# Mutating a nanobody against an SDR family oxidoreductase

The target is an SDR family NAD(P)-dependent oxidoreductase from Gammaproteobacteria.

Target sequence, possibly only part of the protein: MILFGKKDQPSRNAYAVVTGAGSGIGRSFAVELAKRGGSVVCADINLEAAEETVTLLEQQGAKAFAMRCDVGDAEQVNHLAETAEILFGHPVTLVINNA

Starting nanobody, numbered sequentially along the chain: EVQLVESGGGLVQAGDSLRLSCTASGRTSGVGSMAWFRQAPGKEREFVSVIRLSTGSTDYADSVRGRFSISADSAKNTVYLQMNSLKPEDTAVYYCAVFPFAGRYARYYAHLAAHWGQGTQVTVSS

Modelled complex:
Amino acid sequence: MILFGKKDQPSRNAYAVVTGAGSGIGRSFAVELAKRGGSVVCADINLEAAEETVTLLEQQGAKAFAMRCDVGDAEQVNHLAETAEILFGHPVTLVINNA
Amino acid sequence: EVQLVESGGGLVQAGDSLRLSCTASGRTSGVGSMAWFRQAPGKEREFVSVIRLSTGSTDYADSVRGRFSISADSAKNTVYLQMNSLKPEDTAVYYCAVFPFAGRYARYYAHLAAHWGQGTQVTVSS
């Protein structure tokens, strides 16, 4: 599962998608991932809330994006994943399904 | 679908002002930011300005900073581009775009625009 060494924590330098990132535990995950050098797409059904989280991440110097996503809608979830890969220029390496 | 309607283009003299508008209609709930791009004859489409709809935060290409101003009326799903002190090199077709994401890097991701308008011509004569 996790390999030890410089790459023994998947949360370090992650290319991460966090759902439910607009508040609560999801926001906390996004902030921590940014502290660990990650790039983060913050997804929430409430886009304004996701933008608030992105503002926090940007204040830390992180590369971050907000997207509206209803996790009950498979097409929106697929769109989120496809968009994140392009925004990162790298495959997604971590998904936090918090919504 | 989202549909974008631009307006406000025209022929003006150097030093004049123009105000472009772009109204988004249809399924706009997923729009994170709106932007203006432009394409001069024989050149590639280039970024002009972007506004993040939730925060009102803006960014501009260096070539227009201080002369152009982007604003939004989120109740009308409309963005405006106020273009002051126009120069012949501002001559281009101006395109409105909508993006499903918001973030300071939107300027680098024209290929991720969900929809483009048909464009409005701005011609600045010397």
């Amino acid at each position: 599962m996790i390999l030890f060494g410089k790459k023994d924590q998947p949360s370090r330098n992650a290319y991460a998608v966090v759902t439910g990132a607009g508040s609560g535990i999801g926001r906390s995950f996004a902030v921590e991932l940014a502290k660990r050098g990650g790039s983060v797409v913050c997804a929430d059904i409430n886009l304004e809330a996701a933008e608030e989280t992105v503002t926090l991440l940007e204040q830390q110097g992180a590369k971050a994006f907000a997207m509206r996503c209803d996790v009950g809608d498979a097409e929106q979830v697929n769109h989120l994943a496809e968009t994140a890969e392009i925004l990162f220029g790298h495959p997604v390496t971590l998904v936090i399904n918090n919504a | 679908e989202v549909q974008l309607v631009e307006s406000g283009g025209g022929l003006v003299q150097a030093g004049d002002s123009l105000r472009l508008s772009c109204t988004a209609s249809g399924r706009t709930s997923g729009v994170g930011s709106m932007a203006w791009f432009r394409q001069a004859p024989g050149k590639e489409r280039e970024f002009v300005s972007v506004i993040r709809l939730s925060t009102g935060s803006t960014d501009y290409a260096d070539s227009v900073r201080g002369r152009f101003s982007i604003s939004a009326d989120s109740a009308k799903n409309t963005v405006y581009l106020q273009m002051n002190s126009l120069k012949p090199e501002d001559t281009a077709v101006y395109y409105c775009a909508v993006f499903p994401f918001a973030g300071r890097y939107a300027r680098y991701y024209a290929h991720l625009a969900a929809h483009w308008g048909q464009g409005t011509q701005v011609t600045v004569s010397s």

All structures and mutation effects here come from computation, not from experiment.

1. Does the Leu112Phe variant retain less affinity than the starting nanobody, our first template? Prediction: Yes, far less. Leu112, in the binder's CDR3 loop, rests against the target's helical residues Ile86 and Leu87. With phenylalanine, the model finds no reliable binding pose. Both side chains are hydrophobic, so the ring's size or shape may be the problem.

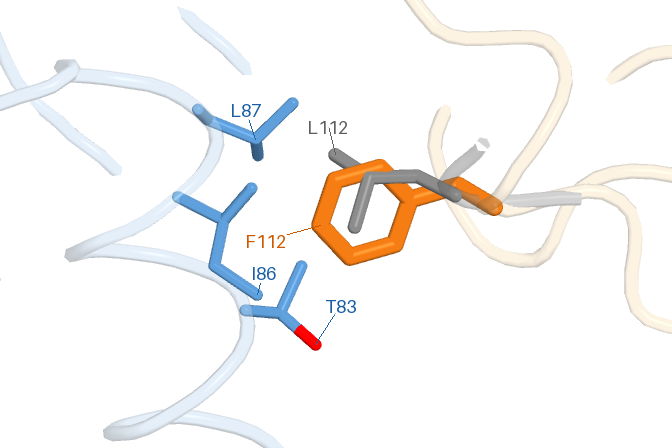
Leu112Phe, with the old side chain gray, the new one orange, and target Thr83, Ile86 and Leu87 blue. Only one of the repeated predictions is pictured each time, with dashes for its possible hydrogen bonds; some don't hold up in repeat predictions, and the text doesn't count them.

2. After Tyr109Met, how well does the nanobody bind? Prediction: Probably much less well than before. In CDR3, Tyr109 lies against target Phe65 and Leu87 and hydrogen bonds to Lys63 and the Leu87 backbone. Methionine offers neither a ring nor a hydroxyl, which may be why this variant cannot be placed with confidence.

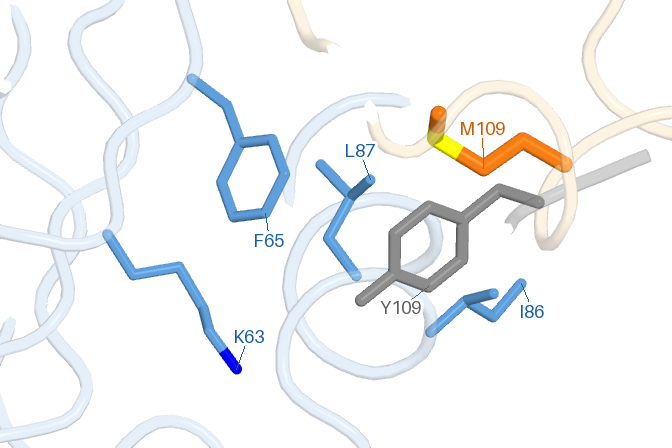
Tyr109Met beside target Lys63, Phe65, Ile86 and Leu87.

3. Does Arg52Tyr reduce binding? Prediction: Yes, it reduces it. Arg52, in CDR2, forms salt bridges with Glu51 and Glu58 on a target helix. The variant's pose is uncertain, plausibly because neutral tyrosine cannot replace those charge pairs.

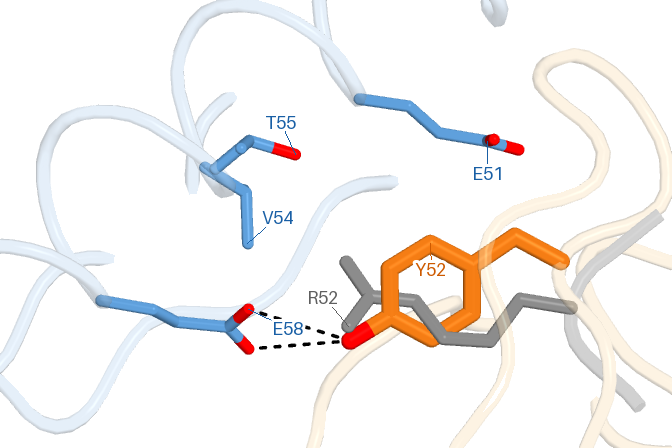
Arg52Tyr with target Glu51, Val54, Thr55 and Glu58.

4. Is Leu112Asp better, worse or the same as the template for binding? Prediction: Far worse. A short, charged side chain replaces the leucine that covers target Ile86 and Leu87, and no convincing complex emerges. Burying a carboxylate against this greasy patch is probably costly.

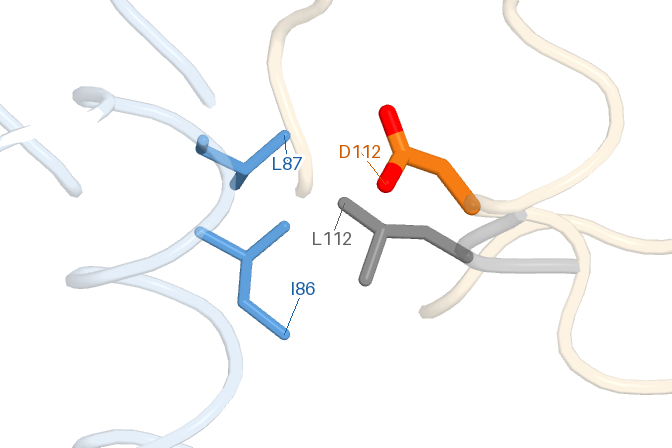
Leu112Asp overlaid on the template's pose, near target Ile86 and Leu87.

5. Does the Phe101Asn variant retain less affinity than the template? Prediction: Yes, much less. Phe101 in CDR3 nestles against a hydrophobic cluster of target Phe65, Met67 and Leu87. Small, polar asparagine likely covers that surface poorly, and the model no longer settles on a binding mode.

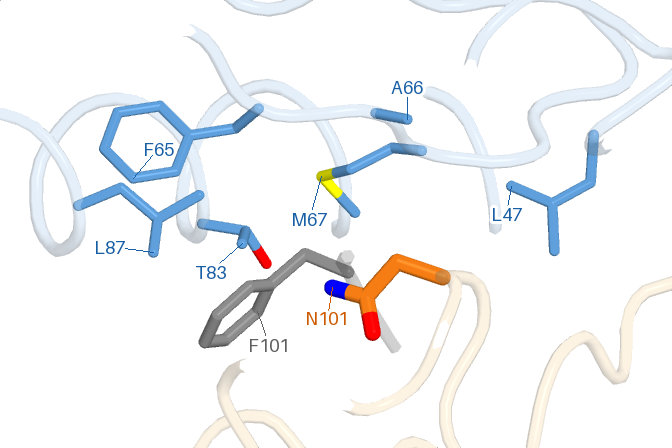
Phe101Asn among target residues including Phe65, Met67 and Leu87.

6. How well does the nanobody bind after Phe101His? Prediction: Probably far less well. Histidine keeps a ring where phenylalanine meets target Phe65, Met67 and Leu87, yet the pose is again unreliable. Its ring is smaller and more polar, which suggests that aromaticity alone is not enough.

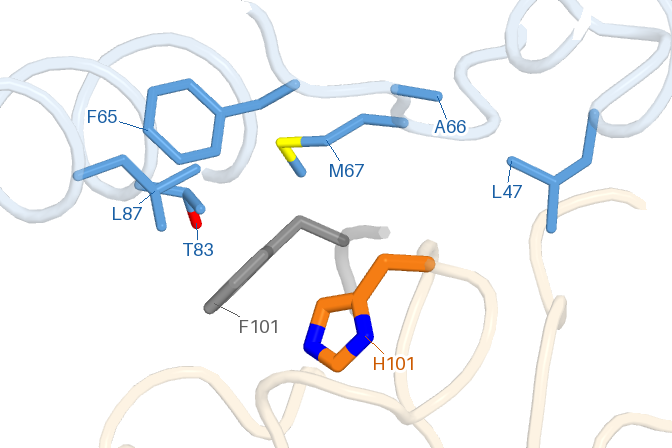
Phe101His among target residues including Phe65, Met67 and Leu87.

7. Does Gly103Lys reduce binding? Prediction: Yes, sharply. Gly103 in CDR3 only grazes target Glu58, Ala64 and Phe65. Lysine could in principle pair with the glutamate, but the variant has no dependable pose. There may be no room for a side chain, or the loop may need glycine's backbone freedom.

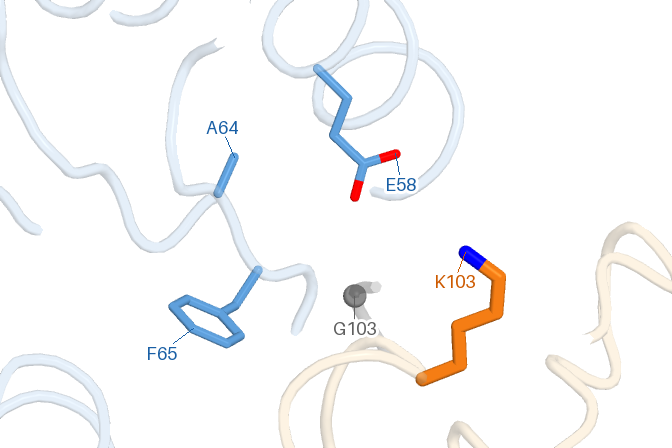
Gly103Lys overlaid on the template's pose, near target Glu58, Ala64 and Phe65.

8. Is Ser54Ile better, worse or the same as the template for binding? Prediction: Far better. Serine and isoleucine at this CDR2 position both sit against target Glu48 and Glu51, so new partners do not explain the gain. The larger side chain may cover the nonpolar stems of those glutamates more fully. This variant becomes the template.

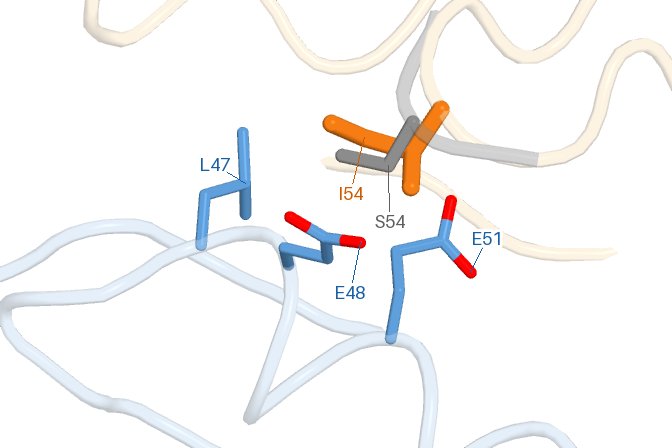
Ser54Ile beside target Leu47, Glu48 and Glu51.

9. Does the Arg52Glu variant retain less affinity than the new template? Prediction: Yes, far less. The mutation reverses the charge that bridges target Glu51 and Glu58, and the complex becomes uncertain. Attraction presumably turns into repulsion.

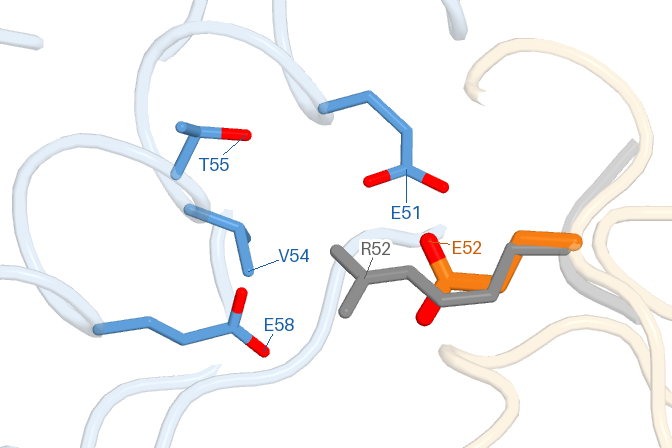
Arg52Glu overlaid on the template's pose, near target Glu51, Val54, Thr55 and Glu58.

10. After Gly103Asn, how well does the nanobody bind? Prediction: Probably much less well. Glycine's light contact with target Glu58, Ala64 and Phe65 gives way to a poorly defined complex. Asparagine is neutral and shorter than lysine, so the two losses point to a need for glycine itself.

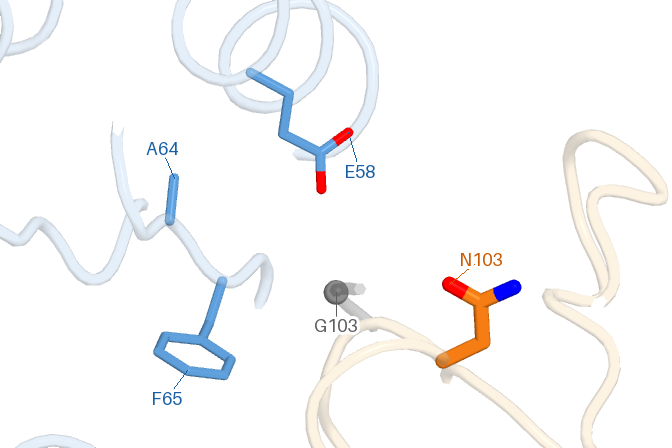
Gly103Asn overlaid on the template's pose, near target Glu58, Ala64 and Phe65.

11. Does Ala102Phe reduce binding? Prediction: Yes, greatly. Ala102 in CDR3 touches target Glu51, and its backbone hydrogen bonds to that of Ala66 in a target strand. The variant cannot be docked reliably, perhaps because a bulky ring holds the two backbones apart.

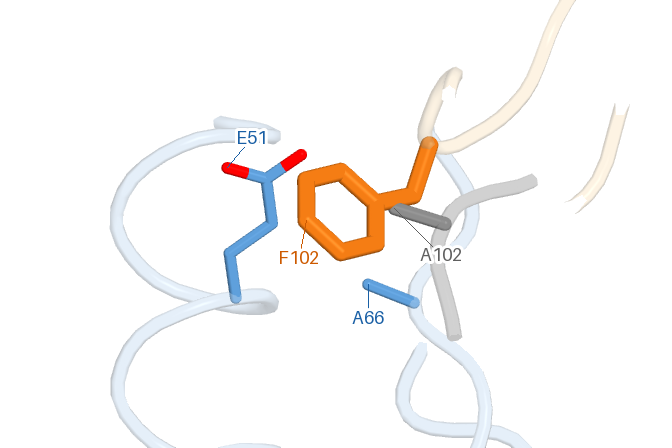
Ala102Phe with target Glu51 and Ala66.

12. Is Ile54Arg/Pro100Arg/Phe101Val/Leu112Tyr better, worse or the same as the template for binding? Prediction: Far worse. These mutations replace four packing residues: Ile54 against target Glu48 and Glu51, Pro100 against Met67 and His79, Phe101 against the hydrophobic cluster, and Leu112 against Ile86 and Leu87. No trustworthy pose remains, and the loss cannot be assigned to any one change.

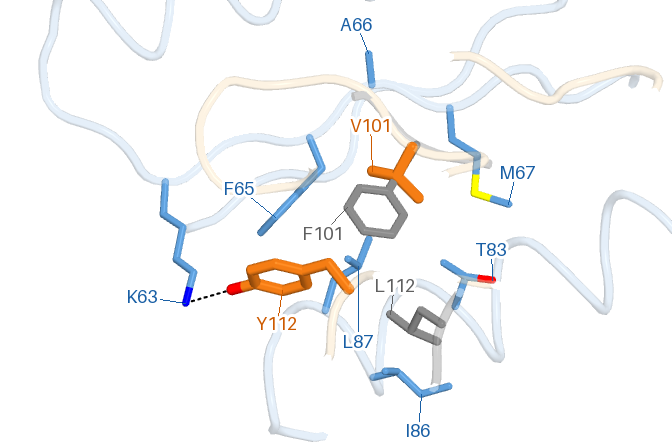
Phe101Val/Leu112Tyr with target residues including Phe65, Met67, Ile86 and Leu87.

13. Does the Pro100Glu variant retain less affinity than the template? Prediction: No, it holds more. This CDR3 position trades proline's packing against target Met67 and His79 for a hydrogen bond to His79. Binder Arg104 also gains a hydrogen bond to the backbone of target Glu58. The benefit may come from these bonds or from freeing the loop of proline's constraint. This variant becomes the template.

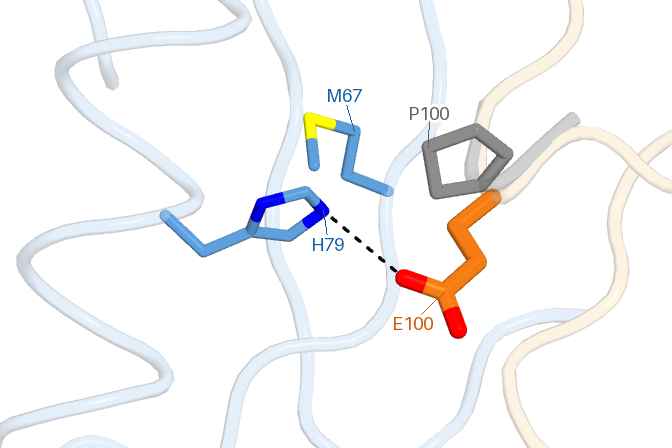
Pro100Glu beside target Met67 and His79.

14. How well does the nanobody bind after Gly32Met? Prediction: Probably less well than before. Gly32 in CDR1 just brushes target Leu47, whereas methionine reaches Leu47, Glu51, Ala66 and Met67. Binder Phe101 and Tyr109 gain contact with target Phe65, and Tyr109 gains a hydrogen bond to Lys63. Meanwhile, binder Phe101 loses target Thr83, and binder Ala106 loses target Phe65. The contacts do not clearly explain the decline, though methionine may nudge CDR3 into a poorer fit.

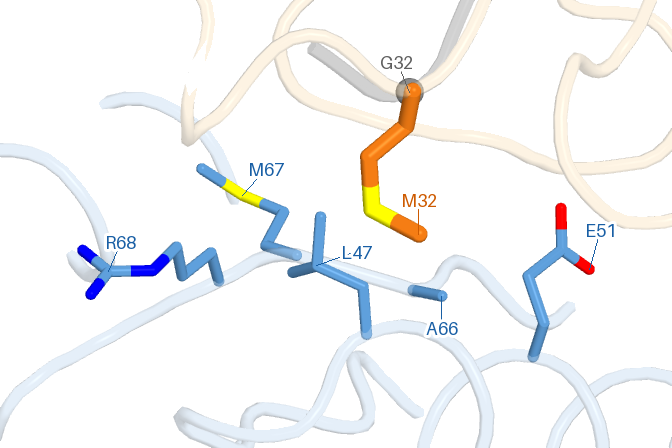
Gly32Met with target Leu47, Glu51, Ala66, Met67 and Arg68.

15. Does Glu100Leu/Tyr105Arg/His111Gln/Ala113Ile reduce binding? Prediction: No, it increases it. Among these CDR3 changes, Gln111 meets target Ile86, where histidine has no lasting contact. Leu100 gives up the hydrogen bond to target His79 and only skims it and Met67. Arg105 loses tyrosine's contact with target Lys63, and residue 113 has no steady partner before or after. Elsewhere, binder Thr55 gains packing against target Glu51, as do Phe101 and Tyr109 against target Phe65. Phe101 leaves target Thr83, and Arg104 loses its hydrogen bonds with target Glu58. Better overall packing may outweigh the lost bonds, but no single mutation can take the credit. All four enter the template.

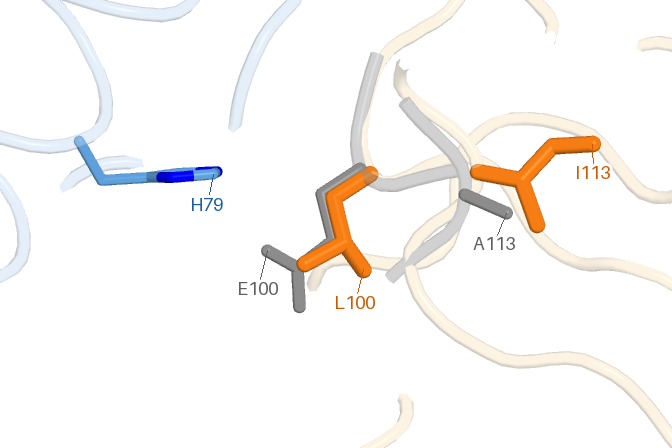
Glu100Leu/Ala113Ile shown with target His79.

16. Is Arg52Tyr better, worse or the same for binding when made on this template? Prediction: Far worse. Arg52 still bridges target Glu51 and Glu58, and tyrosine again leaves the pose in doubt. The gains elsewhere apparently do not make those salt bridges dispensable.

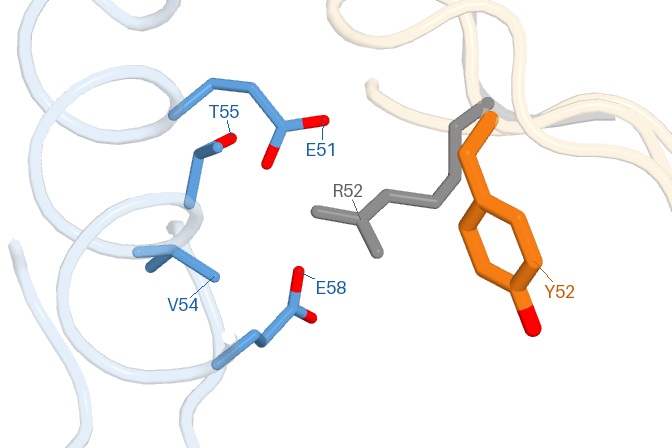
Arg52Tyr overlaid on the template's pose, near target Glu51, Val54, Thr55 and Glu58.

17. Does the Gly32Ser/Leu100Tyr/Ala102Val/Tyr109Phe variant retain less affinity than the template? Prediction: Yes, far less. Gly32 and Leu100 make only glancing contacts, while Ala102 and Tyr109 hydrogen bond to the target backbone at Ala66 and Leu87, respectively. The variant has no clear placement. Crowding by valine or loss of the Tyr109 hydroxyl could contribute, but neither is tested alone.

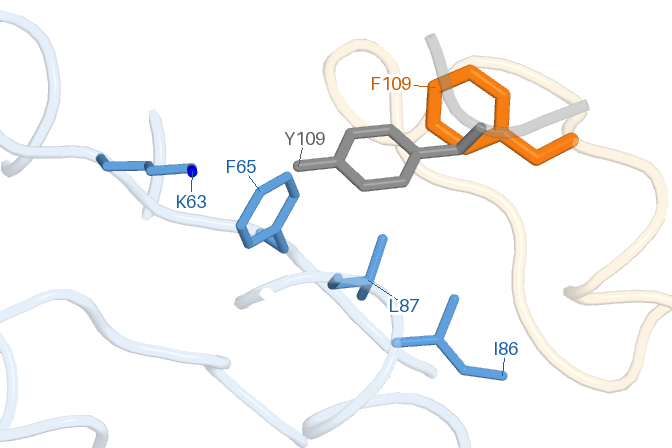
Tyr109Phe beside target Lys63, Phe65, Ile86 and Leu87.

The best design comes from trial 15. It carries Ser54Ile/Pro100Leu/Tyr105Arg/His111Gln/Ala113Ile, has a confidently modelled interface, and is predicted to bind far better than the starting nanobody.

Final sequence: EVQLVESGGGLVQAGDSLRLSCTASGRTSGVGSMAWFRQAPGKEREFVSVIRLITGSTDYADSVRGRFSISADSAKNTVYLQMNSLKPEDTAVYYCAVFLFAGRRARYYAQLIAHWGQGTQVTVSS

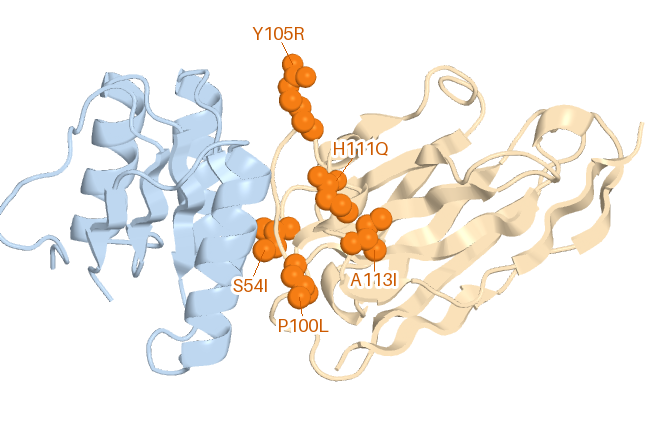
The final complex, with the target pale blue, the binder pale orange, and side chains that differ from the start as orange spheres.

What does this target want from a binder? The predictions favor hydrophobic CDR3 side chains over target Phe65, Met67, Ile86 and Leu87: phenylalanine at 101, leucine at 112, and tyrosine at 109, which adds a hydrogen bond to the target backbone. Beside the target strand, they favor keeping the binder small, with Ala102 and Gly103.

Along the target's acidic helix, they favor a positive Arg52 to pair with Glu51 and Glu58, and a nonpolar Ile54, which lies against target Leu47, Glu48 and Glu51 in the final model. Binder position 100 looks more adaptable, accepting glutamate alone or leucine alongside other changes.

The predictions argue against removing or reversing the charge at binder position 52, putting smaller polar residues at 101, adding bulk at 102 or 103, using methionine at 32 or 109, and placing a ring or an acid at 112. As Gly32Met shows, touching more of the target does not always improve predicted binding.